# Designing a minibinder against DmpM

How does a small helical protein grip a surface where greasy side chains lie among acids, amides and exposed backbone? Burying nonpolar groups is favorable, but each polar group stripped of water needs a new partner. This is the problem posed by our site on DmpM, the stimulatory component of phenol 2-monooxygenase. All structures and binding outcomes here are computed predictions, not measurements.

Target sequence: MSSLVYIAFQDNDNARYVVEAIIQDNPHAVVQHHPAMIRIEAEKRLEIRRETVEENLGRAWDVQEMLVDVITIGGNVDEDDDRFVLEWKN

Starting binder: MSEEEREEEEREEEEKEAVRLMLGILFAKRVYFRELYKAGLISKKLYNLFEEQFLKDKKRYEEILQ

The binder's first helix lies against the target's Pro35, Gln10, Ile71 and Leu67. Its second runs from the target's Asp62, past Glu65 and Val68, to the loop holding Asp11 and Asn12. Every substitution is in the binder, and each candidate is built on and compared with the best design so far.

## The first helix and its surroundings

Q: What does phenylalanine in place of Leu26 do?

A: It is predicted to be harmful. Leu26 only grazes the target's Gln10, and with phenylalanine the binder has no reliable placement. A rigid ring may fit this spot poorly, so leucine stays.

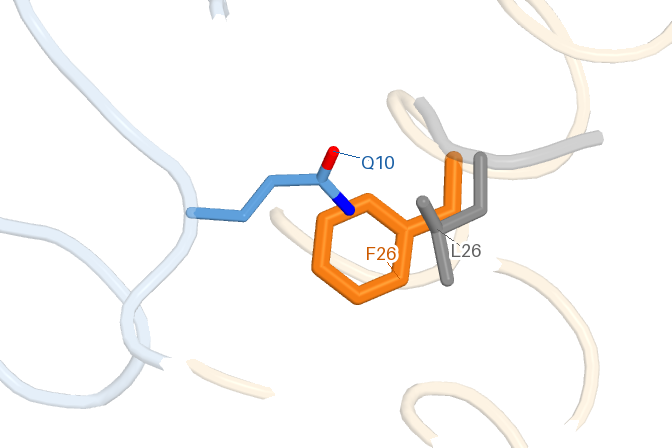
Phenylalanine (orange) in place of Leu26 (gray), with the target's Gln10 (blue). Here and below, any dashes link polar atoms that lie close in one sampled model; the description keeps to bonds found in a majority of the models.

Q: What about arginine in place of both Glu13 and Glu15?

A: This candidate is a better predicted binder, and both arginines carry forward. Before and after, position 13 has no lasting contact and position 15 just brushes the target's Pro35. Contacts do not explain the gain, though a less negative binder may suit this acidic site.

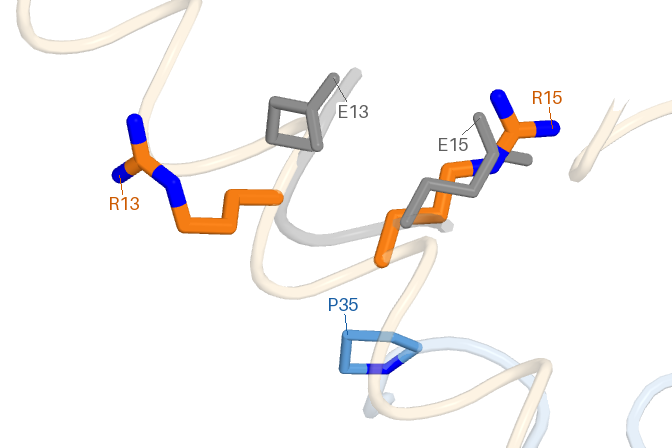
Arginine in place of Glu13 and Glu15, with the target's Pro35.

Q: How does the binder fare with glutamate in place of Arg13, leucine in place of Phe33 and aspartate in place of Asn48?

A: It is predicted to bind far worse, and is set aside. Phe33 rests on the target's Leu67, whereas positions 13 and 48 have no steady partner. The candidate yields no trustworthy complex. A smaller side chain at 33 may cover too little, but the added negative charge could also matter.

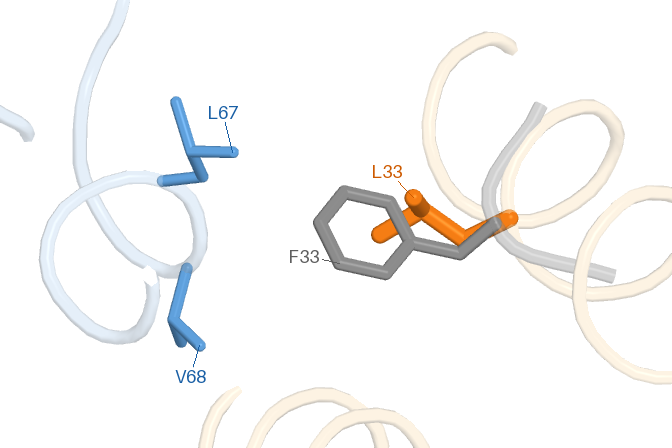
Leucine in place of Phe33, with the target's Leu67 and Val68.

Q: What follows from glutamate in place of Ala18 and threonine in place of Gln53?

A: The result is a much poorer predicted binder, and neither is kept. Ala18 sits against the target's Pro35, and Gln53, on the second helix, against its Val68. Afterward the binder's position is uncertain. Glutamate may crowd the proline, or the shorter threonine may fall short of the valine.

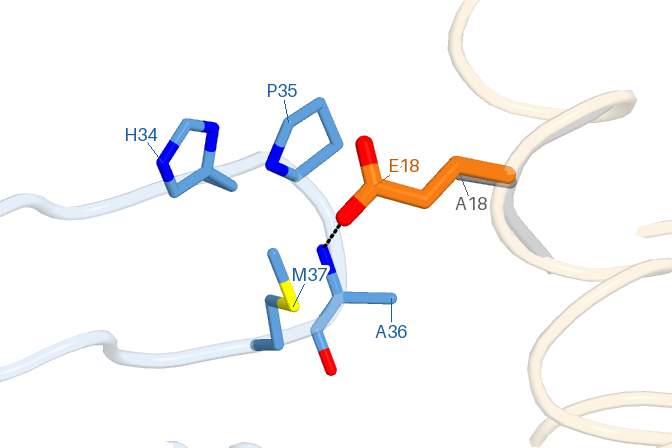
Glutamate in place of Ala18, with the target's His34, Pro35, Ala36 and Met37.

## The target's exposed backbone

Q: What happens with phenylalanine in place of Ile25, glutamate in place of Lys29 and phenylalanine in place of Leu46?

A: Together they are predicted to be very harmful, and are dropped. Lys29 hydrogen-bonds to the target's backbone at Leu67, Val68 and Val70. Ile25 skims the target's Ile71, and Leu46 lies on its Gln64 and Glu65. No convincing complex remains. Glutamate cannot donate hydrogen bonds to carbonyl oxygens as lysine does, which makes it a suspect, though either ring could contribute.

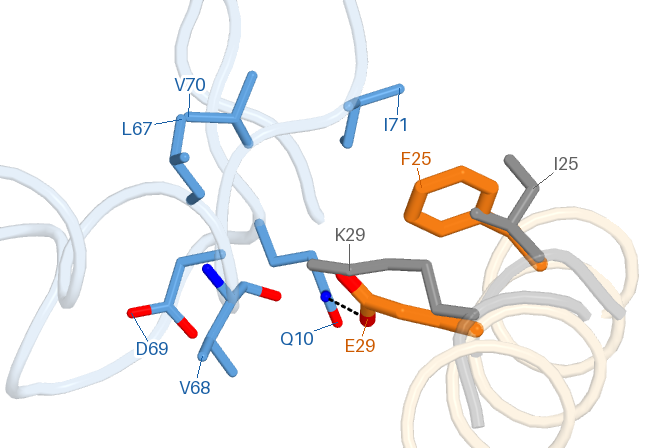
Glutamate in place of Lys29 and phenylalanine in place of Ile25, with the target's Gln10 and Leu67 through Ile71.

Q: And alanine in place of Arg60?

A: The candidate is predicted to bind worse, so arginine stays. Arg60, on the second helix, hydrogen-bonds to the backbone of the target's Asp11, while alanine finds no steady partner. Elsewhere, the binder's Met22 and Leu26 lose their packing against the target's Gln10, and Lys29 trades its bond to the target's Leu67 for one to Gln10. The long arginine may help hold both helices in register.

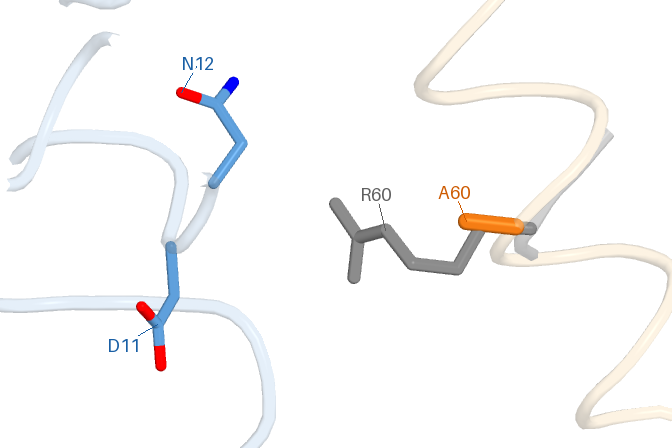
Alanine in place of Arg60, with the target's Asp11 and Asn12.

Q: What comes of tyrosine in place of Lys29 and threonine in place of Gln53?

A: Predicted binding is far worse, and the pair is discarded. Lys29's backbone bonds and Gln53's contact with the target's Val68 give way to an unresolved interface. A neutral hydroxyl probably cannot gather several carbonyls as an ammonium group can, but threonine has now appeared in two losing candidates and may share the blame.

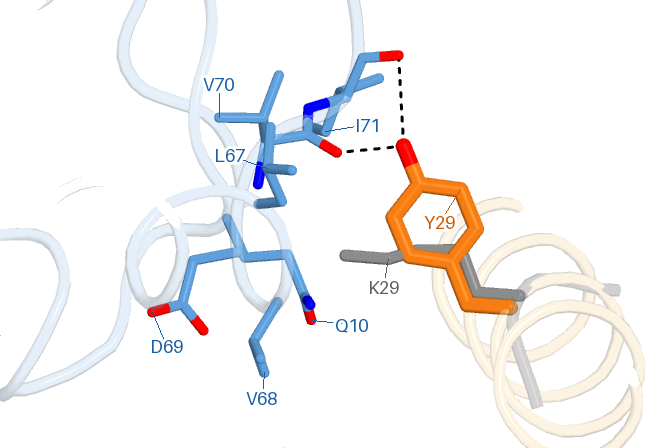
Tyrosine in place of Lys29, with the target's Gln10 and Leu67 through Ile71.

## Around the target's Gln10 and Gln64

Q: How about threonine in place of Met22 and arginine in place of Leu46?

A: This is a far poorer predicted binder and goes no further. Met22 spans the target's Gln10 and Ile71, and Leu46 covers its Gln64 and Glu65. The candidate cannot be placed with confidence. Threonine may lack the reach, and arginine may pack badly despite the acids nearby.

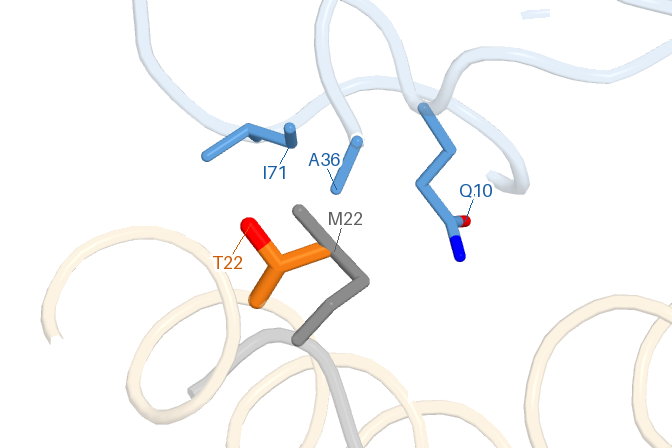
Threonine in place of Met22, with the target's Gln10, Ala36 and Ile71.

Q: What do tyrosine in place of Leu26, histidine in place of Lys29 and alanine in place of Leu46 do?

A: The set is predicted to be severely harmful and is rejected. The original residues meet the target's Gln10, its backbone around Val68, and its Gln64 and Glu65, respectively. No dependable arrangement emerges for their replacements. A bulky ring, a shorter donor and lost packing are all plausible causes.

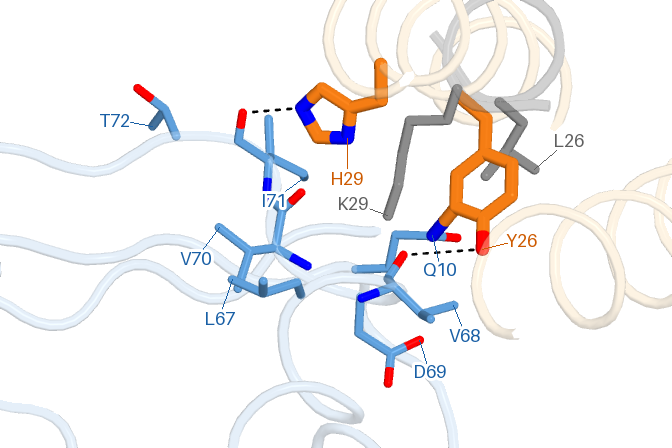
Histidine in place of Lys29 and tyrosine in place of Leu26, with the target's Gln10 and Leu67 through Thr72.

Q: What is the effect of methionine in place of Leu26?

A: It is predicted to be helpful, and joins the best design so far. Both side chains lie against the target's Gln10, so no new partner explains the gain. Flexible, unbranched methionine may mold itself to the glutamine more easily than leucine or a ring.

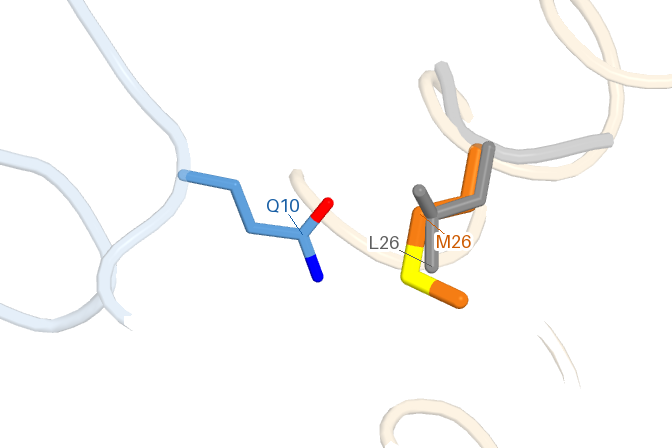
Methionine in place of Leu26, with the target's Gln10.

## The second helix and its neighbors

Q: What happens with serine in place of Ala18, phenylalanine in place of Leu46 and lysine in place of Arg60?

A: The candidate is predicted to bind much worse, and none is retained. The old residues contact the target's Pro35, its Gln64 and Glu65, and its Asp11 backbone, in that order, and the new ones give no clear binding mode. Each substitution looks modest, yet added polarity, extra bulk or the loss of arginine's broad guanidinium group could upset the fit.

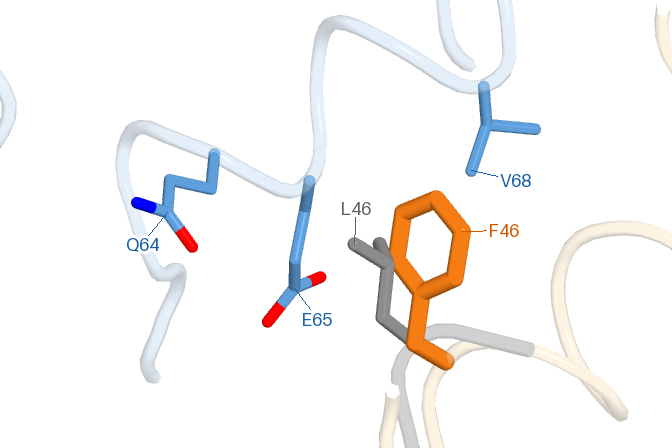
Phenylalanine in place of Leu46, with the target's Gln64, Glu65 and Val68.

Q: What about lysine in place of Leu49, valine in place of Asp57 and glutamine in place of Tyr61?

A: They make a much poorer predicted binder and are left behind. Leu49 leans on the target's Glu65. Asp57 hydrogen-bonds to the target's Gln10 and Asn12, and Tyr61 also bonds to Gln10. The new interface is too uncertain to read. Valine would relieve repulsion from the target's Asp69, but its side chain cannot hydrogen-bond, which may be part of the cost.

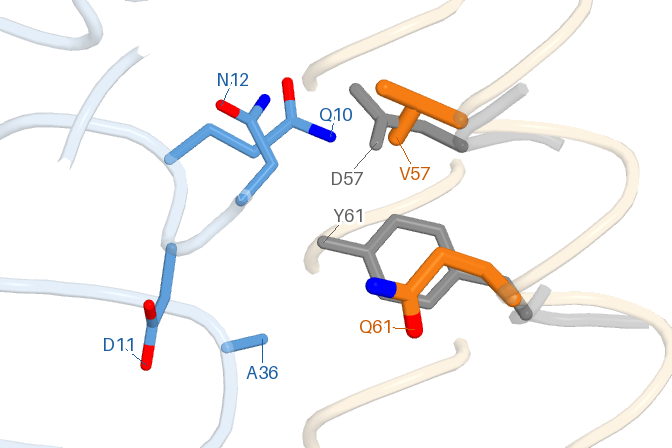
Valine in place of Asp57 and glutamine in place of Tyr61, laid onto the earlier design's pose, with the target's Gln10, Asp11, Asn12 and Ala36.

Q: How do histidine in place of Lys29, aspartate in place of Gln53 and glutamate in place of Tyr61 fare?

A: They are predicted to be very harmful, so the best design so far stands. In it, Lys29 holds the target's backbone, Gln53 touches the target's Asn12 and Val68, and Tyr61 bonds to its Gln10. The candidate has no settled position, perhaps because it loses the lysine while bringing two carboxylates to an acidic surface.

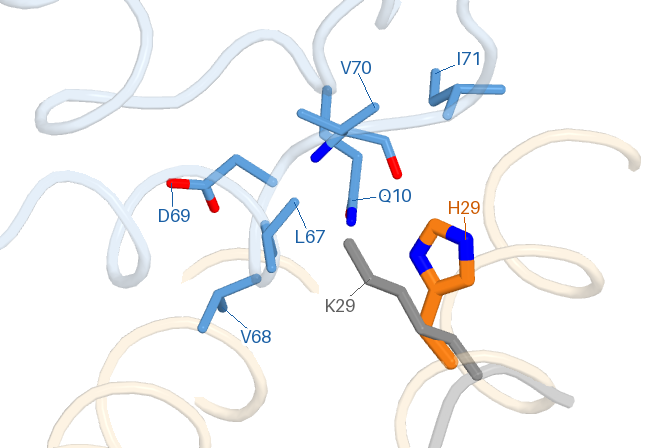
Histidine in place of Lys29, with the target's Gln10 and Leu67 through Ile71.

## The nonpolar patches and their rim

Q: What results from glutamate in place of Leu21, tryptophan in place of Phe33 and aspartate in place of Asn48?

A: The candidate is predicted to bind better, and all three carry forward. Phe33 covers the target's Leu67, while tryptophan covers its Val68 too. The binder's Ile25 also settles against the target's Ile71. Positions 21 and 48 have no stable contact either way, so the broader ring is the likeliest contributor, although it is not tested alone.

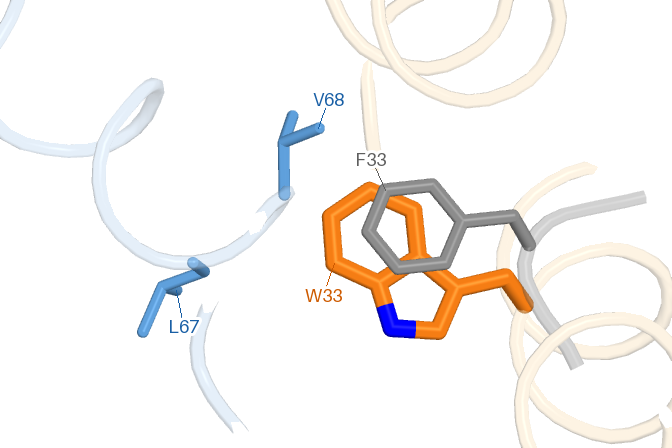
Tryptophan in place of Phe33, with the target's Leu67 and Val68.

Q: And glutamate in place of Arg15, with asparagine in place of Asp48?

A: These reversions are predicted to be harmless but bring no clear gain, so Arg15 and Asp48 stay. Position 15 still only brushes the target's Pro35, and position 48 still lacks a partner. Both seem tolerant, unless their effects cancel.

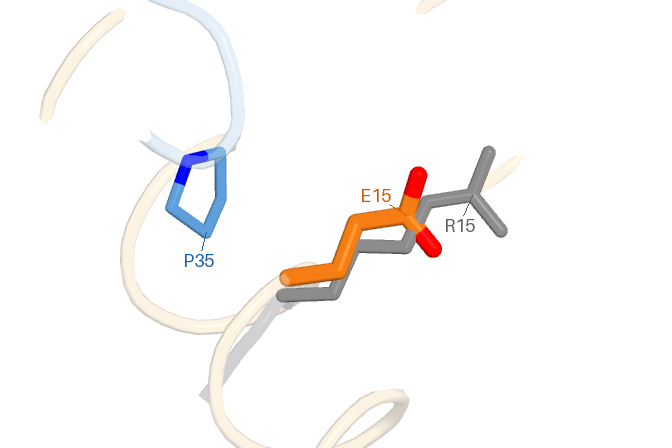
Glutamate in place of Arg15, with the target's Pro35.

Q: What do tryptophan in place of Ile25 and phenylalanine in place of Leu49 do?

A: They give a poorer predicted binder and are not adopted. Position 25 loses the target's Ile71, while position 49 keeps its Glu65 contact, now joined by the binder's Phe50. Trp33 also leaves the target's Leu67, and Asp57 loses its bond to the target's Gln10. The added bulk may shift the helices.

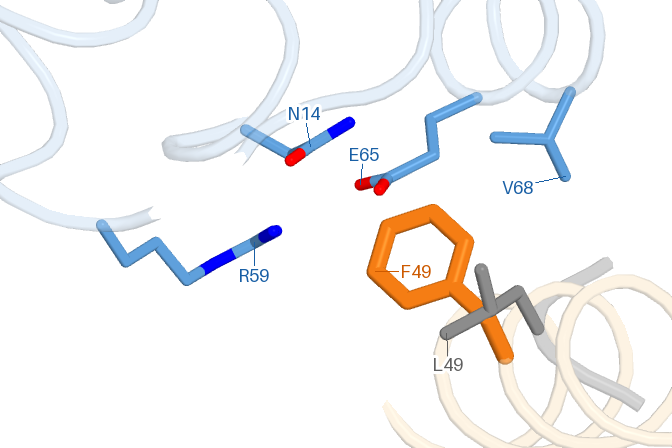
Phenylalanine in place of Leu49, with the target's Asn14, Arg59, Glu65 and Val68.

Q: What comes of tyrosine in place of Met22 and lysine in place of Gln53?

A: This candidate is predicted to bind far worse, and is dropped. Met22 nestles among the target's Gln10, Ala36 and Ile71, and Gln53 rests on its Val68. No credible complex forms afterward. Tyrosine may be too stiff for that niche, or lysine's charge unwelcome beside valine.

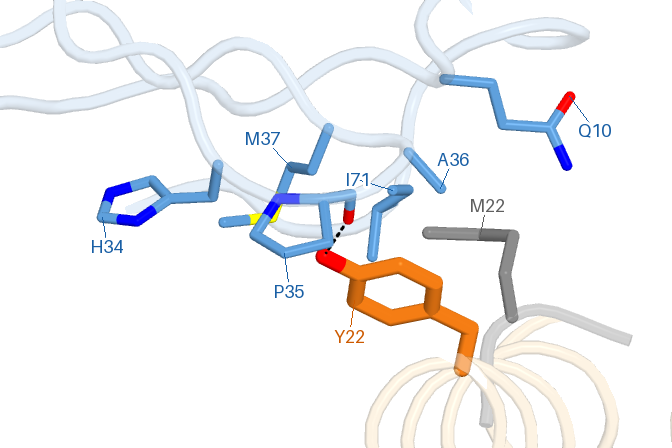
Tyrosine in place of Met22, with the target's Gln10, His34 through Met37, and Ile71.

## The whole interface

The best design overall carries Arg13, Arg15, Glu21, Met26, Trp33 and Asp48. It is a far better predicted binder than the start, with a confidently modelled interface.

Final binder: MSEEEREEEERERERKEAVREMLGIMFAKRVYWRELYKAGLISKKLYDLFEEQFLKDKKRYEEILQ

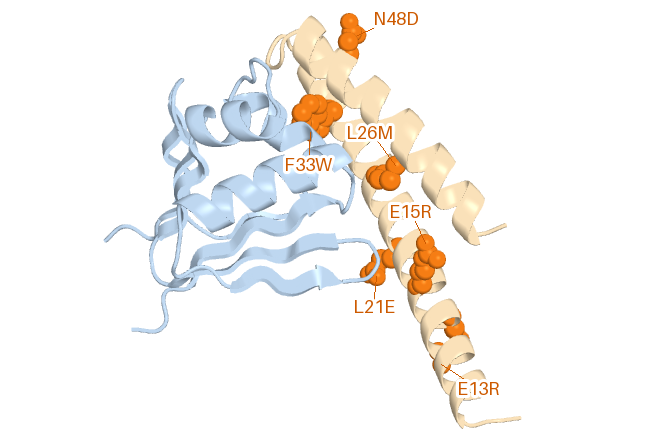
The final complex, with the target in pale blue, the binder in pale orange and the side chains that differ from the start as orange spheres.

On the binder's first helix, the predictions favor a small Ala18 against the target's Pro35, flexible methionines at 22 and 26 beside its Gln10, Ile25 on its Ile71, and a broad ring at 33 over its Leu67 and Val68. Among these, Lys29 donates hydrogen bonds to the target's backbone.

On the second helix, they favor uncharged packing from Leu46, Leu49, Phe50 and Gln53 along the target's Gln64, Glu65 and Val68. Polar links flank this strip: Lys45 pairs with the target's Asp62, while Asp57, Arg60 and Tyr61 hydrogen-bond to its stretch from Gln10 to Asn12.

The predictions disfavor phenylalanine at binder position 26 and alanine at 60, each tested alone. With less certainty, since the substitutions come in groups, they also argue against replacing Lys29, putting rings at 22, 25, 46 or 49, and placing charges at 18, 46, 49 or 53.